Scientist: The target is flavodoxin from Ligilactobacillus acidipiscis: MIAVRYCSKSGNTKKVAKLLGEKLGVEALSVEEPLTGQIDKLYLGGAVHGKMYPELKKFAQELDPSQIGKVFMFGTSGGVFSIKKELMSALKESGVRIGKDAMFLHGFAPKIKSDLNDNQLAEVDKFIEATK

The starting design is a 94-residue minibinder: SFADLSPEDKKKITKLRKKELKKHLKIIAKEAGLDDDEDDIDEDLNDFFDDNPDISNEDLRADFASMVSDVPSPKLRKKLLKDFDKFIKYIERL

A model of the two together, with the target as the first chain:
């Protein structure tokens, strides 16, 4: 079973998560929604504006490695920095397997853009293909 | 403008942009209390320019200013922006 979970305040990560869910054939849900059943692949993502949001950190730290086969990280950033290191650290605390493939999209600052460009749309497709 | 440069000139300018940004981002990460090391910053810079290969100097400067806003010291924020503006003027003359 595949699950997609996101933590988003600006809506950019939610947009990416919804696109992932659409292409994977599942509903993308907020980290506020509990995971149910056995999850072969969890796509987990968040946004950064300074530090990772505490809600995402808590969700990642509290994952059950007996329930989750593998986690694939994704995220959006307004700047150069991503949540990759912080999210990986939180996932390591729960002991889930972290997939080698991750997708961190950049350039979502309020004054630059709000939509995925052609390069980023291609990155989404590559990420899905690599994580099959 | 940057977008109108040849692919080879874009590669050269992007390499210069990454080198300059890396220097400043090391300072910003330390001042903002982030754990990122040089390898983390290199990965993020590569991803940023892969996503935004034709980003203008104007938009790059705006993105940099957003990251600088996380630096607590007003004096350091001013210096970082001033130094980056000097770099932008330098690459515009190339």
């Amino acid at each position: 079973m595949i699950a997609v979970r996101y933590c988003s305040k600006s809506g950019n990560t939610k947009k990416v998560a919804k696109l992932l869910g659409e292409k994977l054939g599942v509903e993308a849900l907020s980290v506020e929604e509990p995971l149910t059943g056995q999850i072969d692949k969890l796509y987990l993502g968040g946004a950064v504006h300074g530090k990772m949001y505490p809600e995402l950190k808590k969700f990642a730290q509290e994952l059950d490695p007996s329930q989750i086969g593998k986690v694939f990280m994704f995220g959006t950033s307004g700047g150069v920095f991503s949540i990759k290191k912080e999210l990986m650290s939180a996932l390591k605390e729960s002991g889930v397997r972290i997939g080698k493939d991750a997708m961190f999209l950049h350039g979502f600052a309020p004054k630059i853009k709000s939509d995925l460009n052609d390069n980023q749309l291609a990155e989404v497709d590559k990420f899905i293909e690599a994580t099959k | 403008s940057f977008a109108d440069l040849s692919p080879e000139d874009k590669k050269k300018i992007t390499k210069l942009r990454k080198k300059e940004l890396k220097k400043h981002l090391k300072i910003i990460a330390k001042e903002a209390g982030l754990d990122d090391d040089e390898d983390d910053i290199d990965e993020d810079l590569n991803d940023f320019f892969d996503d935004n290969p034709d980003i203008s100097n104007e938009d790059l400067r705006a993105d940099f200013a957003s990251m600088v806003s996380d630096v607590p010291s007003p004096k350091l924020r001013k210096k970082l922006l001033k130094d980056f503006d000097k770099f932008i003027k330098y690459i515009e003359r190339l």

How does it sit on the target?

Colleague: The structures and binding outcomes here are all computed predictions, not measurements. The binder's three helices gather around a target loop carrying Val80 and Phe81. Binder Leu25, Ile28, Ala29, Leu34, Ile41 and Met67 touch Phe81, while Leu45 and Phe48 lie against Val80. Along the binder's second helix, Asp40 and Asp44 meet target Lys85 and Ser82 respectively, and Asp51 and Asn52 hydrogen-bond to the backbone of target His106.

Scientist: Does the A29I variant represent an improvement in binding?

Colleague: No, it is predicted to be a large regression. Ala29, in the binder's first helix, rests against target Phe81. With isoleucine there, no reliable bound arrangement emerges. The larger, branched side chain may crowd the ring.

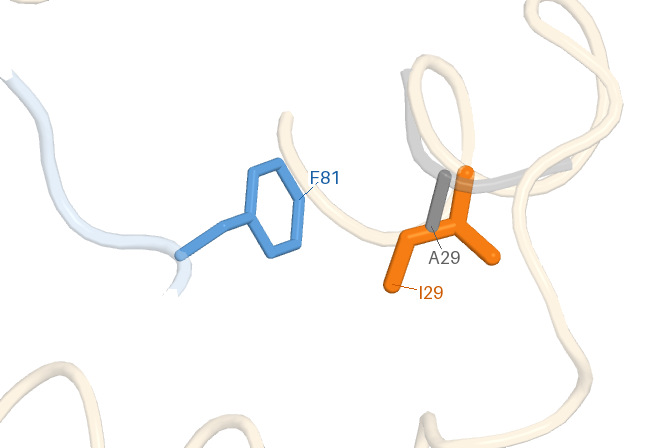
A29I beside target Phe81, overlaid on the earlier design's pose, with the old side chain gray, the new one orange and target residues blue. Dashes in these pictures mark polar contacts in a single prediction; a bond that most other predictions lack is treated as absent in the text.

Scientist: Suppose A29F were present. Would this become a poorer binder?

Colleague: Yes, a far poorer one in the prediction, with no dependable placement on the target. Two aromatic rings can stack well, but they need room. Both replacements suggest that the space between binder position 29 and target Phe81 takes little more than a methyl group.

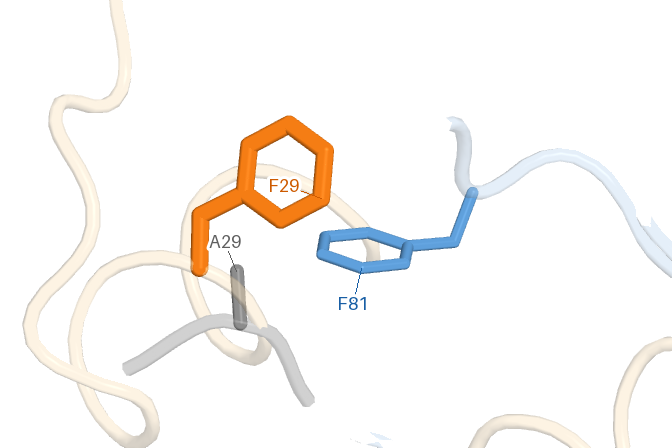
A29F shown with target Phe81.

Scientist: Can you tell me whether F48S improves or worsens binding?

Colleague: It greatly worsens predicted binding. Phe48, in the binder's second helix, covers target Gly79, Val80 and His106. Serine is small and polar, and the variant finds no convincing position. The ring probably provides a broad surface bridging the target's loop and strand.

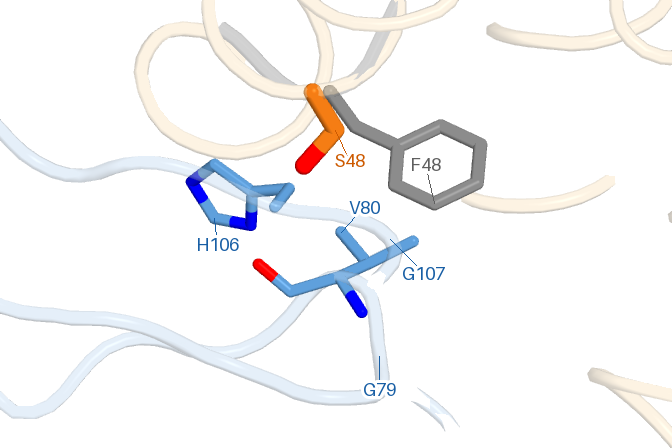
F48S overlaid on the earlier design's pose, with target Gly79, Val80, His106 and Gly107.

Scientist: Does the D50R variant still hold onto the target as well as before?

Colleague: Yes, and it is predicted to hold far better, so it becomes the running best. Asp50, in the binder's second helix, only grazes target Asn119. Arginine forms a salt bridge with target Glu123 and a hydrogen bond to the backbone of Phe104, while its own backbone bonds to Asn119. A long, positive side chain seems to suit this acidic neighbourhood, even though a few contacts elsewhere drop away.

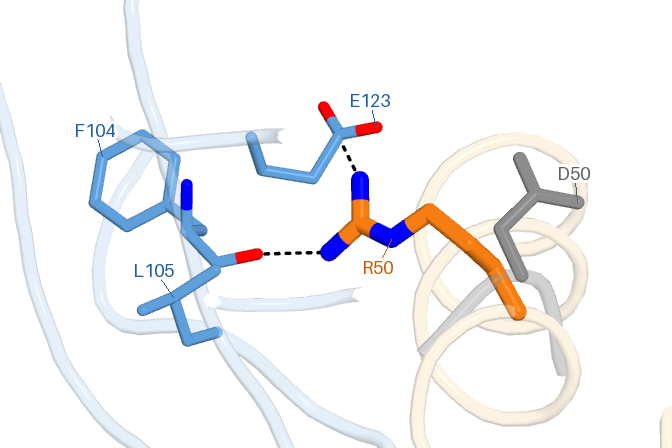
D50R with target Phe104, Leu105 and Glu123.

Scientist: Assuming the D63Y variant were built, would it beat the running best?

Colleague: Probably not; they are predicted to be even, so aspartate stays. Asp63, in the binder's third helix, just brushes target Gly78, Gly79, Val80 and Ile112. Tyrosine lies against target Gly78, Gly107, Ala109 and Ile112 and hydrogen-bonds to the Gly107 backbone. The contacts don't explain why this brings no gain.

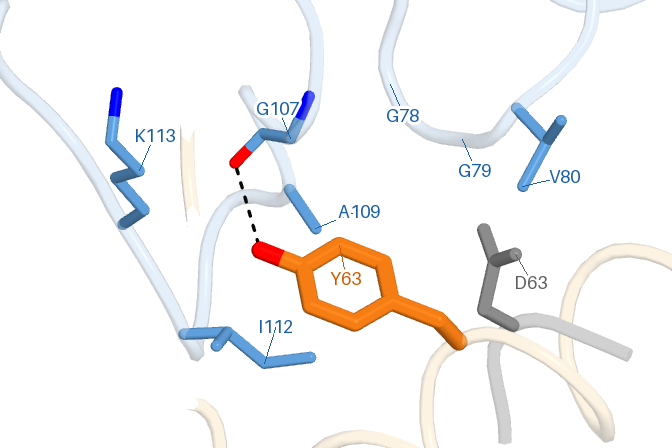
D63Y among target Gly78, Gly107, Ala109, Ile112 and their neighbours.

Scientist: Verdict on L45M?

Colleague: Neutral for predicted binding, and it isn't kept. Leu45, in the binder's second helix, presses against target Val80, which methionine only skims. Binder Asn52 also loses its bond to the target His106 backbone. Another nonpolar side chain of similar size appears tolerable here.

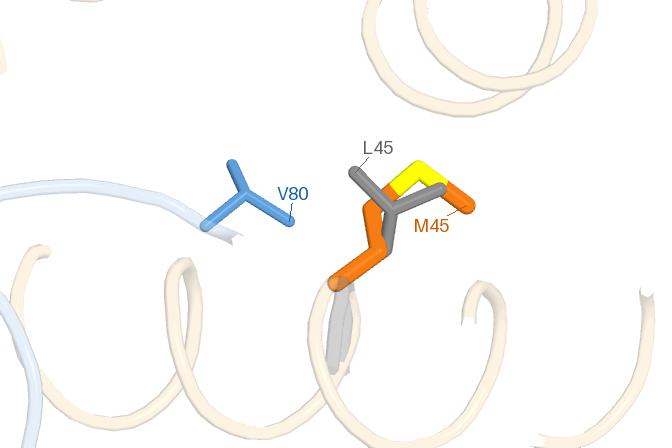
L45M next to target Val80.

Scientist: Does L25S+I28K represent an improvement?

Colleague: No, a large predicted regression, with no trustworthy bound structure. In the binder's first helix, Leu25 touches target Val80 and Phe81, and Ile28 touches Phe81. Serine and lysine would put polar groups against that oily surface, a plausible cause, though this trial can't divide the blame.

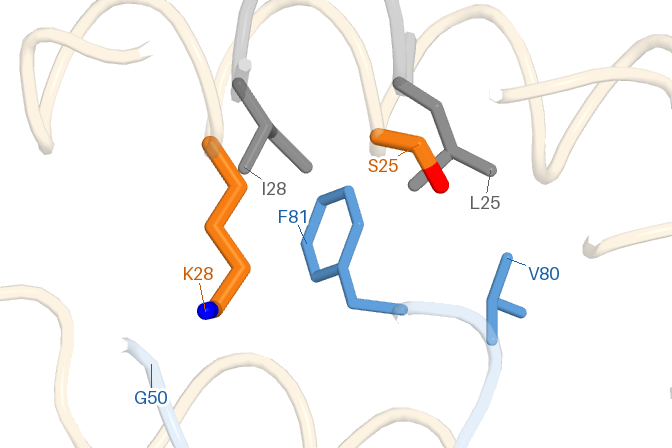
L25S+I28K with target Gly50, Val80 and Phe81.

Scientist: Suppose A29K+R50K were present. Would binding be poorer?

Colleague: Yes, it is expected to be far poorer, and the binder's placement becomes uncertain. Lysine at binder position 50 keeps the charge that pairs with target Glu123 but lacks arginine's broad hydrogen-bonding group. At position 29 it puts a long, charged chain beside target Phe81. The earlier trials there make A29K the likelier cause, but neither change is isolated.

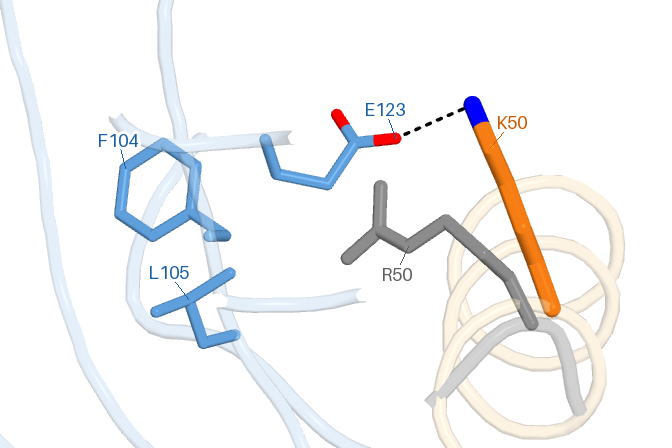
R50K shown with target Phe104, Leu105 and Glu123.

Scientist: Can you tell me whether L25V improves or worsens binding?

Colleague: It worsens modelled binding. Binder Leu25 reaches both target Val80 and Phe81, whereas the shorter valine reaches only Phe81. Binder Asp44 also sits less closely against target Ser82. Being nonpolar is apparently not enough at position 25; reach seems to matter too.

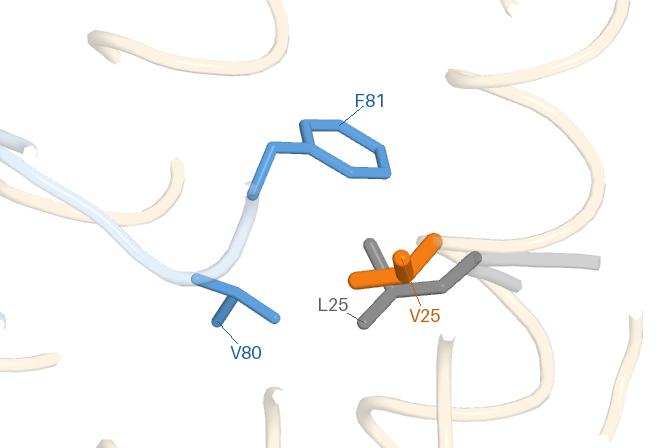
L25V beside target Val80 and Phe81.

Scientist: Does the L25M+D51Q variant hold on as well as before?

Colleague: Yes, and even better by prediction, so both changes join D50R in the running best. Binder Met25 keeps leucine's contacts with target Val80 and Phe81. In the second helix, Gln51 retains aspartate's hydrogen bonds to target Gln120 and the His106 backbone, adds one to the Phe104 backbone, and rests against Leu105 and Glu123. Binder Arg50 gives up its bonds to target Phe104 and Asn119, both now partners of Gln51. A longer, neutral amide plausibly suits this strand edge near a glutamate, but the credit belongs to the pair.

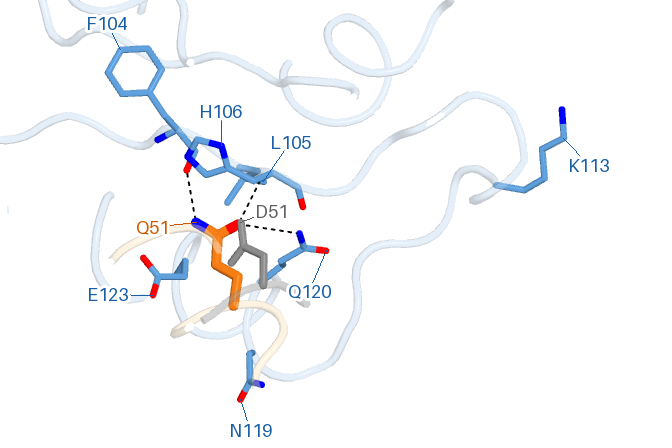
D51Q with target Phe104, Leu105, His106, Gln120, Glu123 and nearby residues.

Scientist: Assuming F48A+E58D were built, would it beat the running best?

Colleague: Probably not; it is predicted to fall short. Binder Ala48 still touches target His106 but loses the ring's contact with Val80. Binder position 58, in the third helix, has no lasting target contact with either side chain. I suspect the missing ring, as with F48S, although E58D could contribute.

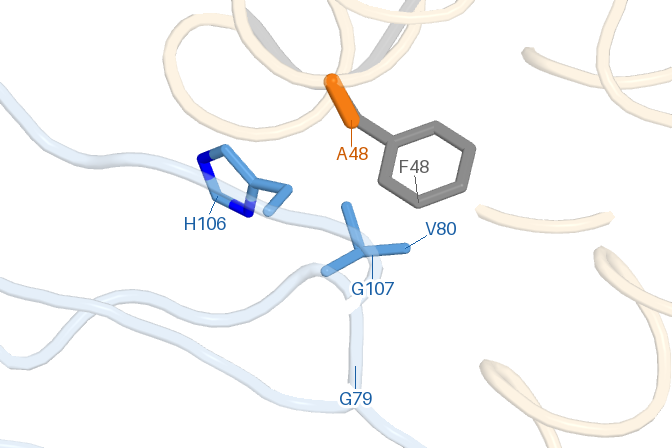
F48A with target Gly79, Val80, His106 and Gly107.

Scientist: Verdict on D37L+E58Y?

Colleague: Neutral, as modelled, so neither change is carried forward. Asp37, in a binder loop, has a salt bridge with target Lys85, and leucine trades it for contact with Phe81. Binder Asp39 takes over from Asp40 in pairing with that lysine, while Tyr58 finds no consistent partner. This acidic stretch may rearrange enough for gains and losses to cancel.

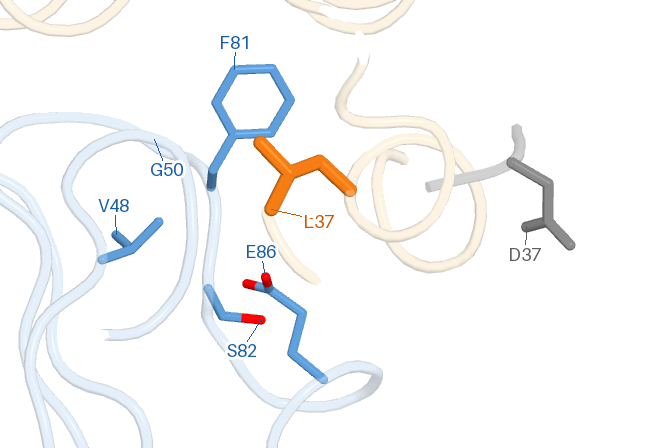
D37L with the old binder overlaid on the new pose, near target Gly50, Phe81, Ser82 and Glu86.

Scientist: Does the D63V variant represent an improvement?

Colleague: Yes, a predicted improvement, and it enters the running best. By now binder Asp63 touches target Gly107 and hydrogen-bonds to the Ala109 backbone. Valine gives up that bond but nestles against target Gly79 and Gly107, and binder Ala62 gains contact with target Ile112. A compact, nonpolar side chain may fit these glycine-rich loops well. Removing the charge is probably not the whole explanation, since tyrosine makes no difference in an earlier design.

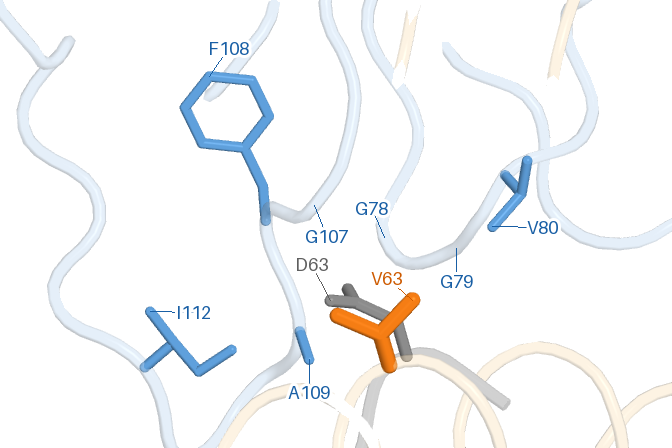
D63V among target Gly79, Gly107, Ala109, Ile112 and adjoining residues.

Scientist: Suppose D44Q were present. Would this become a poorer binder?

Colleague: No, it is predicted to be about as good, and Asp44 stays. In the binder's second helix, both side chains touch target Val80 and Phe81 and hydrogen-bond to the backbone and side chain of Ser82. Glutamine loses some close packing with target Ser82 and His106. The hydrogen bonds may matter more here than the negative charge.

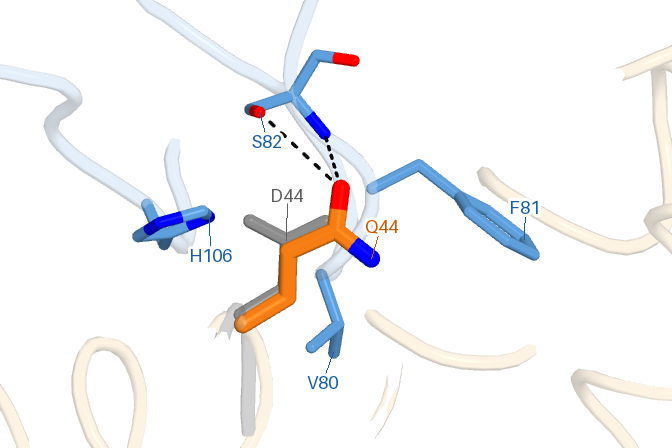
D44Q with target Val80, Phe81, Ser82 and His106.

Scientist: Can you tell me whether M25W improves or worsens binding?

Colleague: It sharply worsens computed binding. Binder Met25 touches target Val80 and Phe81, but tryptophan keeps only Phe81. Binder Asp44 also loses contact with target Phe81, and binder Val63 with target Gly107. The rigid, bulky ring may shift the interface. Like valine at this position, it misses Val80.

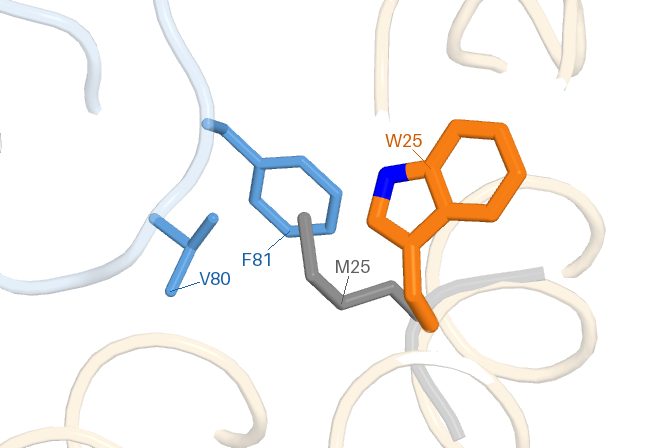
M25W beside target Val80 and Phe81.

Scientist: Does the F48V variant still hold onto the target as well as before?

Colleague: No, it is predicted to hold less well. Binder Phe48 spans target Val80, His106 and Gly107, and valine no longer reaches Gly107. Binder Val63 loses that glycine too, and binder Met67 loses target Gly79. Together with the serine and alanine variants, this suggests the site needs the ring's breadth.

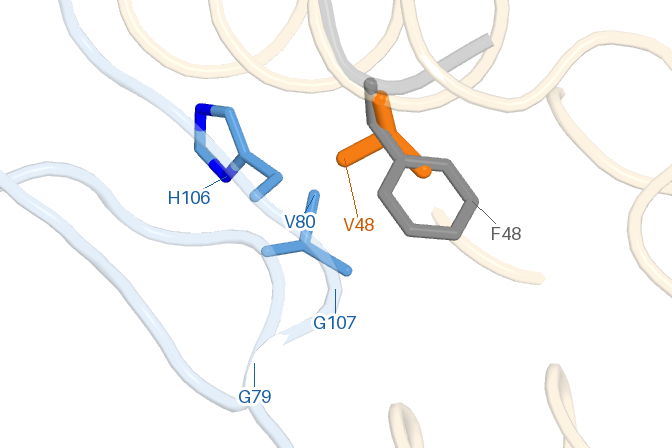
F48V with target Gly79, Val80, His106 and Gly107.

Scientist: Which design is best overall?

Colleague: The one carrying L25M+D50R+D51Q+D63V. It is predicted to bind far better than the start, with a confidently modelled interface. Its sequence is: SFADLSPEDKKKITKLRKKELKKHMKIIAKEAGLDDDEDDIDEDLNDFFRQNPDISNEDLRAVFASMVSDVPSPKLRKKLLKDFDKFIKYIERL

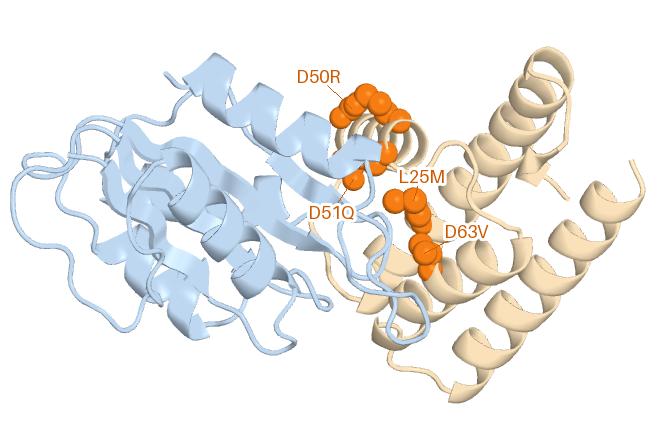
The whole final complex, with the target pale blue, the binder pale orange and the side chains that differ from the start as orange spheres.

Scientist: What does this target want from a binder?

Colleague: The predictions favor a closely fitted, nonpolar cradle for target Val80 and Phe81. On the binder, that means leucine or methionine at 25, a small alanine at 29 and a broad phenylalanine at 48, supported by Ile28, Leu34, Leu45 and Met67. Beside it, they favor a compact valine at 63 against target Gly79 and Gly107.

For the polar contacts, they favor binder Arg50 facing target Glu123, and aspartate or glutamine at 44 to hydrogen-bond with target Ser82. Binder Gln51, favored in company with Met25, bonds to the target backbone at Phe104 and His106, while acidic binder residues meet target Lys84 and Lys85.

They disfavor enlarging binder position 29, shrinking 48, putting valine or tryptophan at 25, and making 25 and 28 polar together.